Target, an RNA polymerase sigma-70 region 2 domain-containing protein from Exiguobacterium: MKTIDEQIHEWEPMIHYVVRHLNIHPNEQEDCAQIARIALWEALNRGCTLSKTYCFQRVRGAILNHQQKNARHLKHEVVAERIPEQCMTSERHLFDWLDEQRVKLSSRHFELLCHLIDGTEQTLTYSASRLRAYKADVQRELREDIYSKE

Starting minibinder, 63 residues: MNAFQKFFQKLLKSASKYSEAEVEEAFEEAWEVMSKYSKIKKPKKVGDITPQQFSEMVLYMLR

Computed backbone of the complex, before any changes:
Amino acid sequence: MKTIDEQIHEWEPMIHYVVRHLNIHPNEQEDCAQIARIALWEALNRGCTLSKTYCFQRVRGAILNHQQKNARHLKHEVVAERIPEQCMTSERHLFDWLDEQRVKLSSRHFELLCHLIDGTEQTLTYSASRLRAYKADVQRELREDIYSKE
Amino acid sequence: MNAFQKFFQKLLKSASKYSEAEVEEAFEEAWEVMSKYSKIKKPKKVGDITPQQFSEMVLYMLR
């Protein structure tokens, strides 16, 4: 049996990827990594199962939320020293799409969506019938995105 | 891992591990699979993918 702390340790490489991906200032990287560990701890404590996509989005969202609350970032936003995401435009579109799905879907449906993208849905604790029902719900929401016209 | 999962993985990690050309190659491979069954207009490059196109790619992946 893996403890929550052991699971977070296994995800340290992902945390470091996100910290570097967001171009976090060196003197804030340790604080951001700790923010990420707390976010993963909260997810695991609520009974979520981590996957690569789910973990990435939870870690990224937590760090960005922390950065938005940071008074230093608010001070620099008008002077054009907002911390820029150092990512390709295509990455930005994927992150925005994932965040839009996170807002639209229930937390359980979003967890499932991430696992379906990663091919790890068999690690979830749902019954086979519940998994099929949640998958159908996710598919319905995605179809509505396509037909909503905007 | 199928072509769509490979594309999403490379796109997710592209700033730290994959060049834009490698991400574009993975996109082309995934789109080629989908284009056999879809009439959706193909974006010229990954940066042009719309939210609806992401949802369609994932929906197709989940078939």

The site was largely helical. The binder's first helix and the following loop lay against target Tyr17, Lys52, Phe56, Glu91, Leu94 and Ile117. A later loop met target Ser90 and His93, and the third helix ran from target Trp97 to the stretch between Lys135 and Ile146. All structures and binding outcomes here were computed, and none was measured.

The first variant was V23I+G47S. Binder Val23 had no steady target contact, while the backbone of Gly47, in the later loop, hydrogen-bonded to target His93. The calculation had no real preference, so the starting design remained the current lead. Ser47 kept that bond and also touched target Thr89 and Ser90, while Ile23 found no lasting partner.

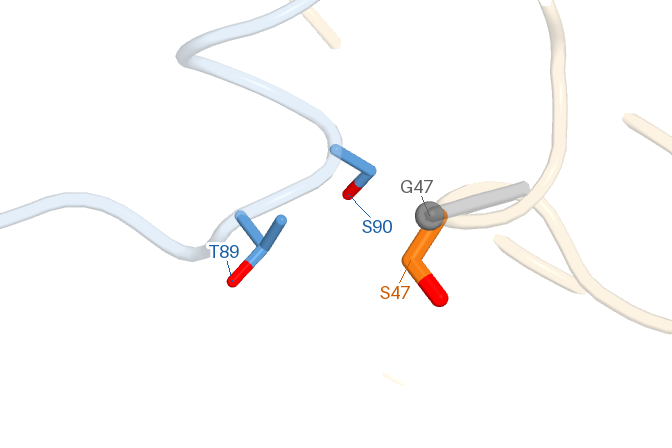
G47S beside target Thr89 and Ser90, with the old side chain gray, the new one orange and target residues blue. These views use one predicted model apiece and draw its polar contacts as dashes; the text goes by what most predictions agree on, which may be fewer bonds.

S16F replaced a binder loop serine that rested on target Tyr17. It was strongly disfavored. The ring reached target Tyr17, Arg20 and His21, but binder Ser14 lost its backbone bond and packing with target Glu91. In this setting, the added bulk may have displaced the loop.

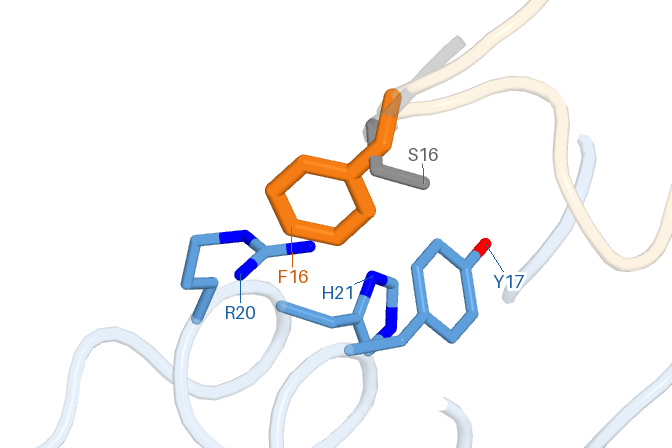
S16F with target Tyr17, Arg20 and His21.

V23I+G47A returned to the binder's noncontacting valine and the glycine bonded to target His93. Again the calculation was indifferent. Ala47 preserved the bond, as expected for an interaction made through the main chain.

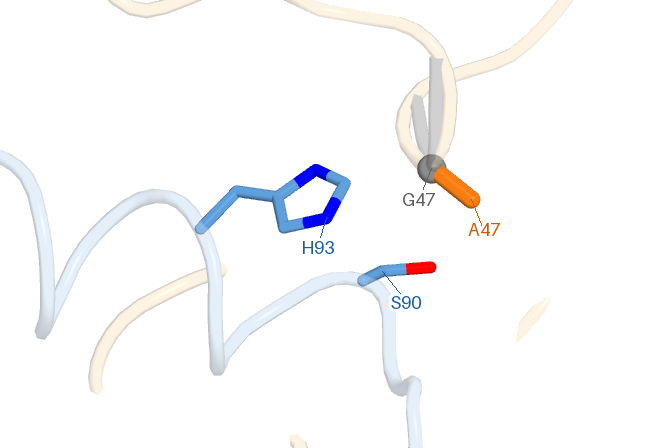
G47A near target Ser90 and His93.

In the binder's third helix, M61Y exchanged a methionine lying against target Ile117. The calculation disfavored it. Tyr61 held no steady contact, binder Gln5 lost its bond to the target Leu116 backbone, and binder Leu62 stopped packing against target Gln139. A rigid ring probably could not settle where the flexible methionine had.

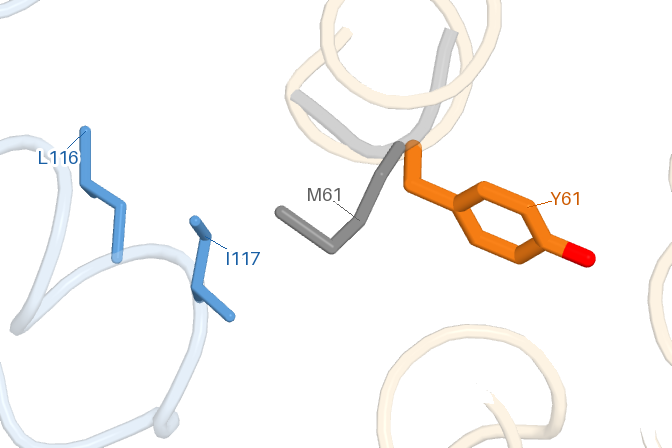
M61Y with target Leu116 and Ile117.

K13E+F54L changed two helices. Binder Lys13 touched target Tyr17 and sat near the like charge of target Lys52, while binder Phe54 covered target His93, Leu94 and Trp97. The pair was favored and became the current lead. Glu13 formed a salt bridge with Lys52, which also gained contacts with binder Gln9 and Leu12. Leu54 retained only Trp97. Turning repulsion into attraction was the likely benefit, although this variant could not separate the two replacements.

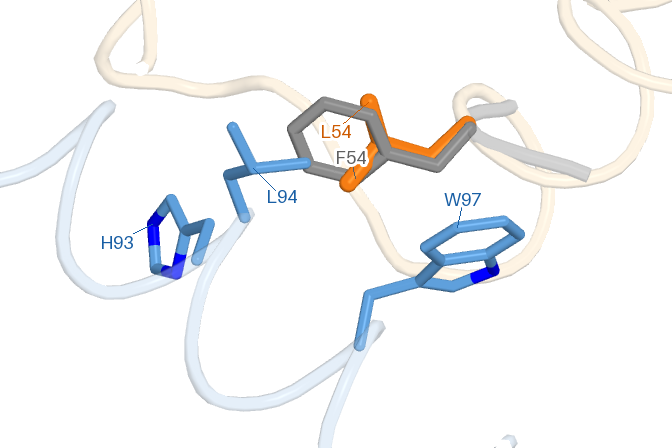
F54L beside target His93, Leu94 and Trp97.

S16V+I49Q altered binder loop residues resting on target Tyr17 and His93, respectively. The calculation strongly disfavored the combination. Val16 still met Tyr17, but Gln49 only grazed His93, and the backbone bond from binder Ala15 to target Glu91 disappeared. Either a branched residue in one loop or lost hydrophobic cover in the other could have been responsible.

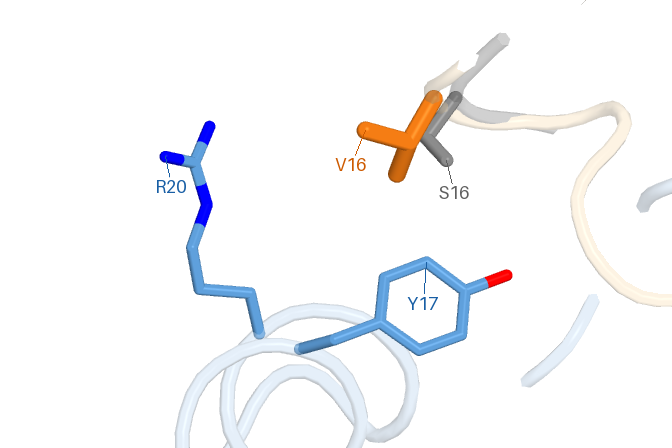
S16V with target Tyr17 and Arg20.

Next came L11N+E13I. Binder Leu11 packed against target Ser90, Glu91 and Leu94, and Glu13 supplied the bridge to target Lys52. This variant was heavily disfavored. Asn11 made hydrogen bonds to Ser90 and Glu91, while Ile13 touched Lys52 but could not pair with its charge. The new bonds apparently did not repay the combined loss of a leucine and a salt bridge.

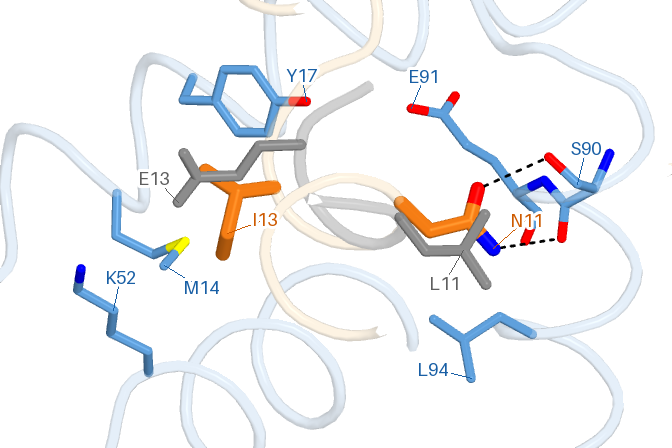
L11N+E13I among target Tyr17, Lys52, Ser90, Glu91 and Leu94.

In L12Y+A15S, the original binder Leu12 nestled among target Lys52, Phe56, Leu94 and Phe95, and the Ala15 backbone bonded to target Glu91. The pair was disfavored by a wide margin. Tyr12 kept those neighbors and bonded to the Lys52 backbone, Ser15 bonded to Glu91, and binder Gln9 lost its bond to Lys52. Crowding by tyrosine was possible, but the contacts offered no clear explanation.

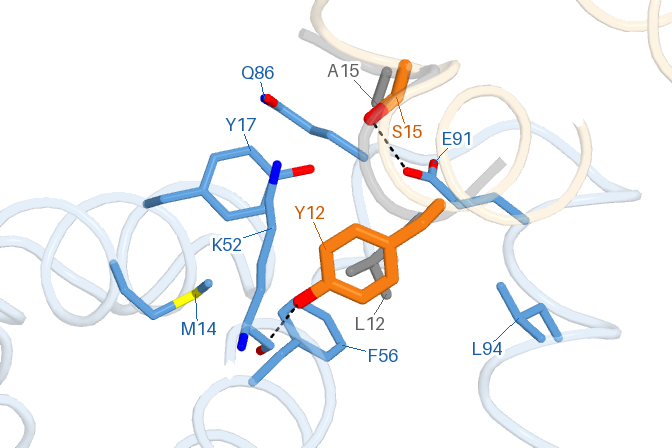
L12Y+A15S with target Tyr17, Lys52, Phe56, Glu91 and Leu94.

S16F was then applied to the current lead, where the binder serine still touched target Tyr17. This time the calculation favored it, and it was carried forward. Phe16 lay against target Tyr17 and Phe56, binder Glu13 also reached Phe56, and binder Ala15 met target His21. The intervening K13E+F54L may have allowed the ring to join this aromatic patch, where previously it had met Arg20 and His21.

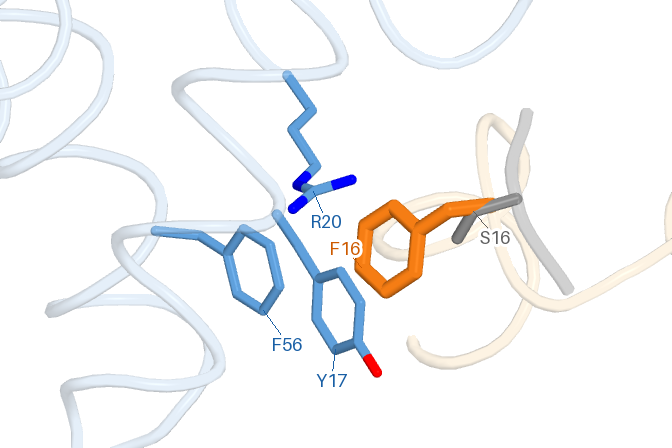
S16F with target Tyr17, Arg20 and Phe56.

E56I replaced a glutamate in the binder's third helix that leaned on target Ile146. It was sharply disfavored. Ile56 touched the same residue, while binder Ile49 lost contact with target His93. So small a change in contacts hardly explained the result, though isoleucine may have suited the helix less well.

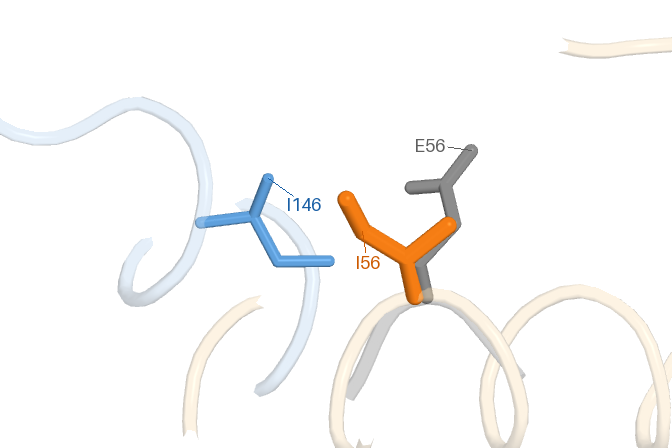
E56I beside target Ile146.

L54E+R63H changed the binder leucine on target Trp97 and the terminal arginine that brushed target Gln139. The calculation came down strongly against it. Glu54 lay against target Leu94 and Trp97, His63 remained marginal, and binder Glu13 and Phe16 both left target Phe56. Placing a carboxylate on a nonpolar surface was the more plausible cost.

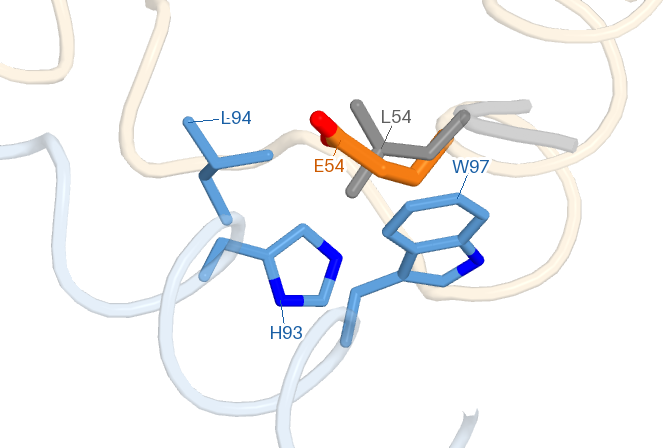
L54E with target His93, Leu94 and Trp97.

Before Q9R+V58L, binder Gln9 hydrogen-bonded to target Lys52 and Asp118, and binder Val58 sat against target Trp97 and Leu142. The variant was strongly disfavored, and the complex could not be modelled reliably. Arginine might have repelled Lys52, or leucine might have overfilled the valine's space, but neither could be checked.

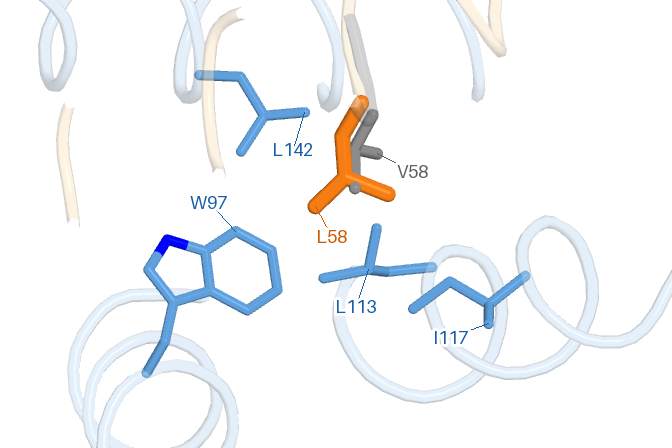
V58L near target Trp97, Leu113, Ile117 and Leu142.

L12K put a charge in place of the binder leucine among target Lys52, Phe56, Leu94 and Phe95. It was disfavored. Lys12 formed a salt bridge with target Asp118 and hydrogen bonds to target Thr53 and Tyr17, but gave up the leucine's packing. Hydrophobic filling seemed to be worth more here than those polar contacts.

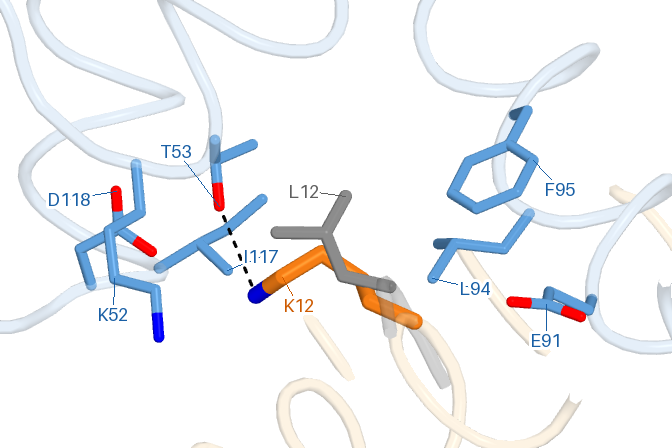
L12K among target Lys52, Thr53, Leu94, Phe95 and Asp118.

F16S+L54F restored two starting residues, replacing binder Phe16 on target Tyr17 and Phe56 and binder Leu54 on target Trp97. The calculation neither favored nor disfavored it, and the current lead stood. Ser16 touched only Tyr17, while Phe54 regained target His93 and Leu94, so the changes may have offset each other. This variant differed from the start only by K13E, which pointed to the charge reversal as a major source of the predicted gain.

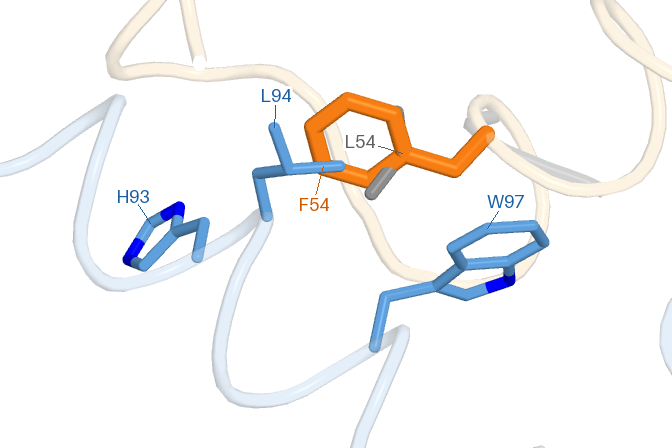
L54F with target His93, Leu94 and Trp97.

E13K+L59M changed the binder glutamate paired with target Lys52 and the leucine lying along target Gln139, Arg143 and Ile146. It was heavily disfavored, with no dependable binding geometry. Renewed repulsion from Lys52 would fit the earlier results, although the methionine could also have contributed.

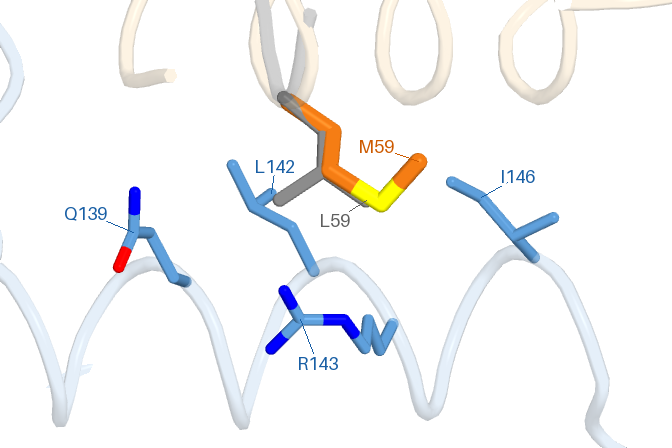
L59M near target Gln139, Leu142, Arg143 and Ile146.

G47S+S55T involved the binder glycine bonded to target His93 and a serine that hydrogen-bonded to target Trp97 and touched Ile146. The calculation favored this pair, making it the current lead. Both bonds survived, and Thr55 added packing against target Leu142 as binder Val58 relinquished it. Threonine's extra methyl group was the likelier source of the gain, since G47S had appeared in a neutral variant, but it was not tested alone.

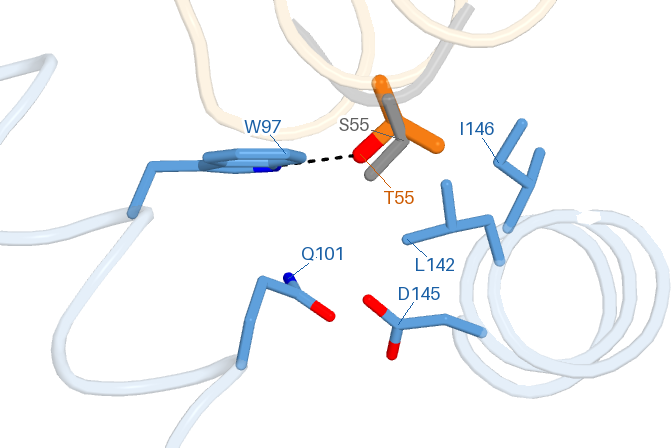
S55T with target Trp97, Leu142, Asp145 and Ile146.

S47Q lengthened the binder residue whose backbone held target His93. The calculation rated it about level, and serine stayed. Gln47 kept that bond and added a backbone bond to target Ser90, again suggesting that the side chain mattered little here.

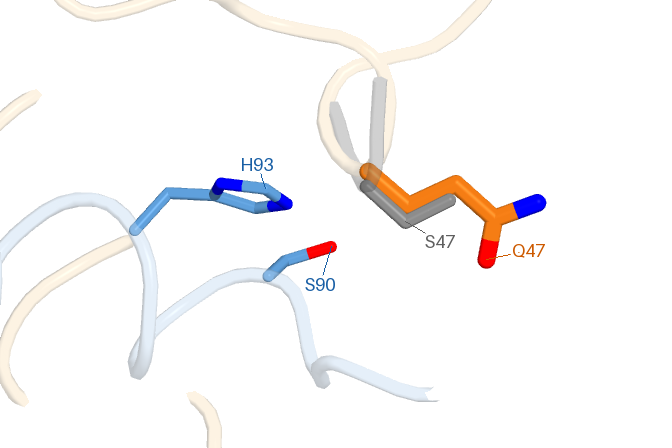
S47Q beside target Ser90 and His93.

L12Y+T55F introduced rings in place of binder Leu12, in the patch around target Phe56, Leu94 and Phe95, and binder Thr55, against target Trp97, Leu142 and Ile146. It was strongly disfavored and yielded no trustworthy model of the complex. Either ring may have been too large, and phenylalanine also lacked the hydroxyl that had bonded to Trp97.

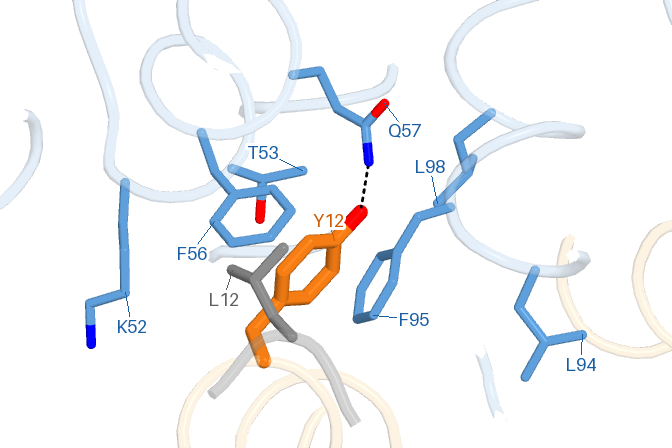
L12Y near target Lys52, Phe56, Leu94 and Phe95.

The best design overall carried K13E+S16F+G47S+F54L+S55T. The calculation favored it greatly over the start and modelled its interface with confidence.

Final sequence: MNAFQKFFQKLLESAFKYSEAEVEEAFEEAWEVMSKYSKIKKPKKVSDITPQQLTEMVLYMLR

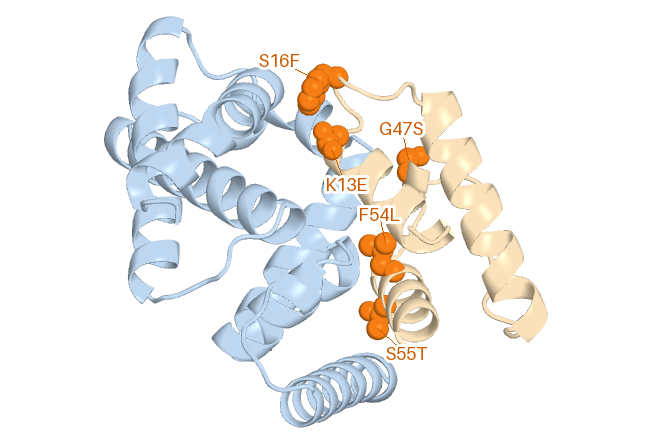
The final complex, with the target pale blue, the binder pale orange and side chains that differ from the start as orange spheres.

On the binder's first helix, the predictions favored an acid at position 13 opposite target Lys52, alongside leucines at 11 and 12 against the surface around target Leu94. Phenylalanine at binder position 16, on target Tyr17, was favored only after K13E+F54L. Position 47 accepted several side chains because its backbone held target His93.

On the third helix, the predictions favored a hydrophobic residue at 54 and a small hydroxyl-bearing one at 55, both against target Trp97, along with glutamate at 56 and methionine at 61. Binder Val58, Leu59 and Leu62 completed the packing from target Trp97 to Leu116 and Leu142. The calculation argued against lysine at 12, isoleucine at 56 and tyrosine at 61. Less certainly, since these came in pairs, it also argued against positive charge near target Lys52, polar residues at 11, 49 or 54, and large rings at 12 or 55.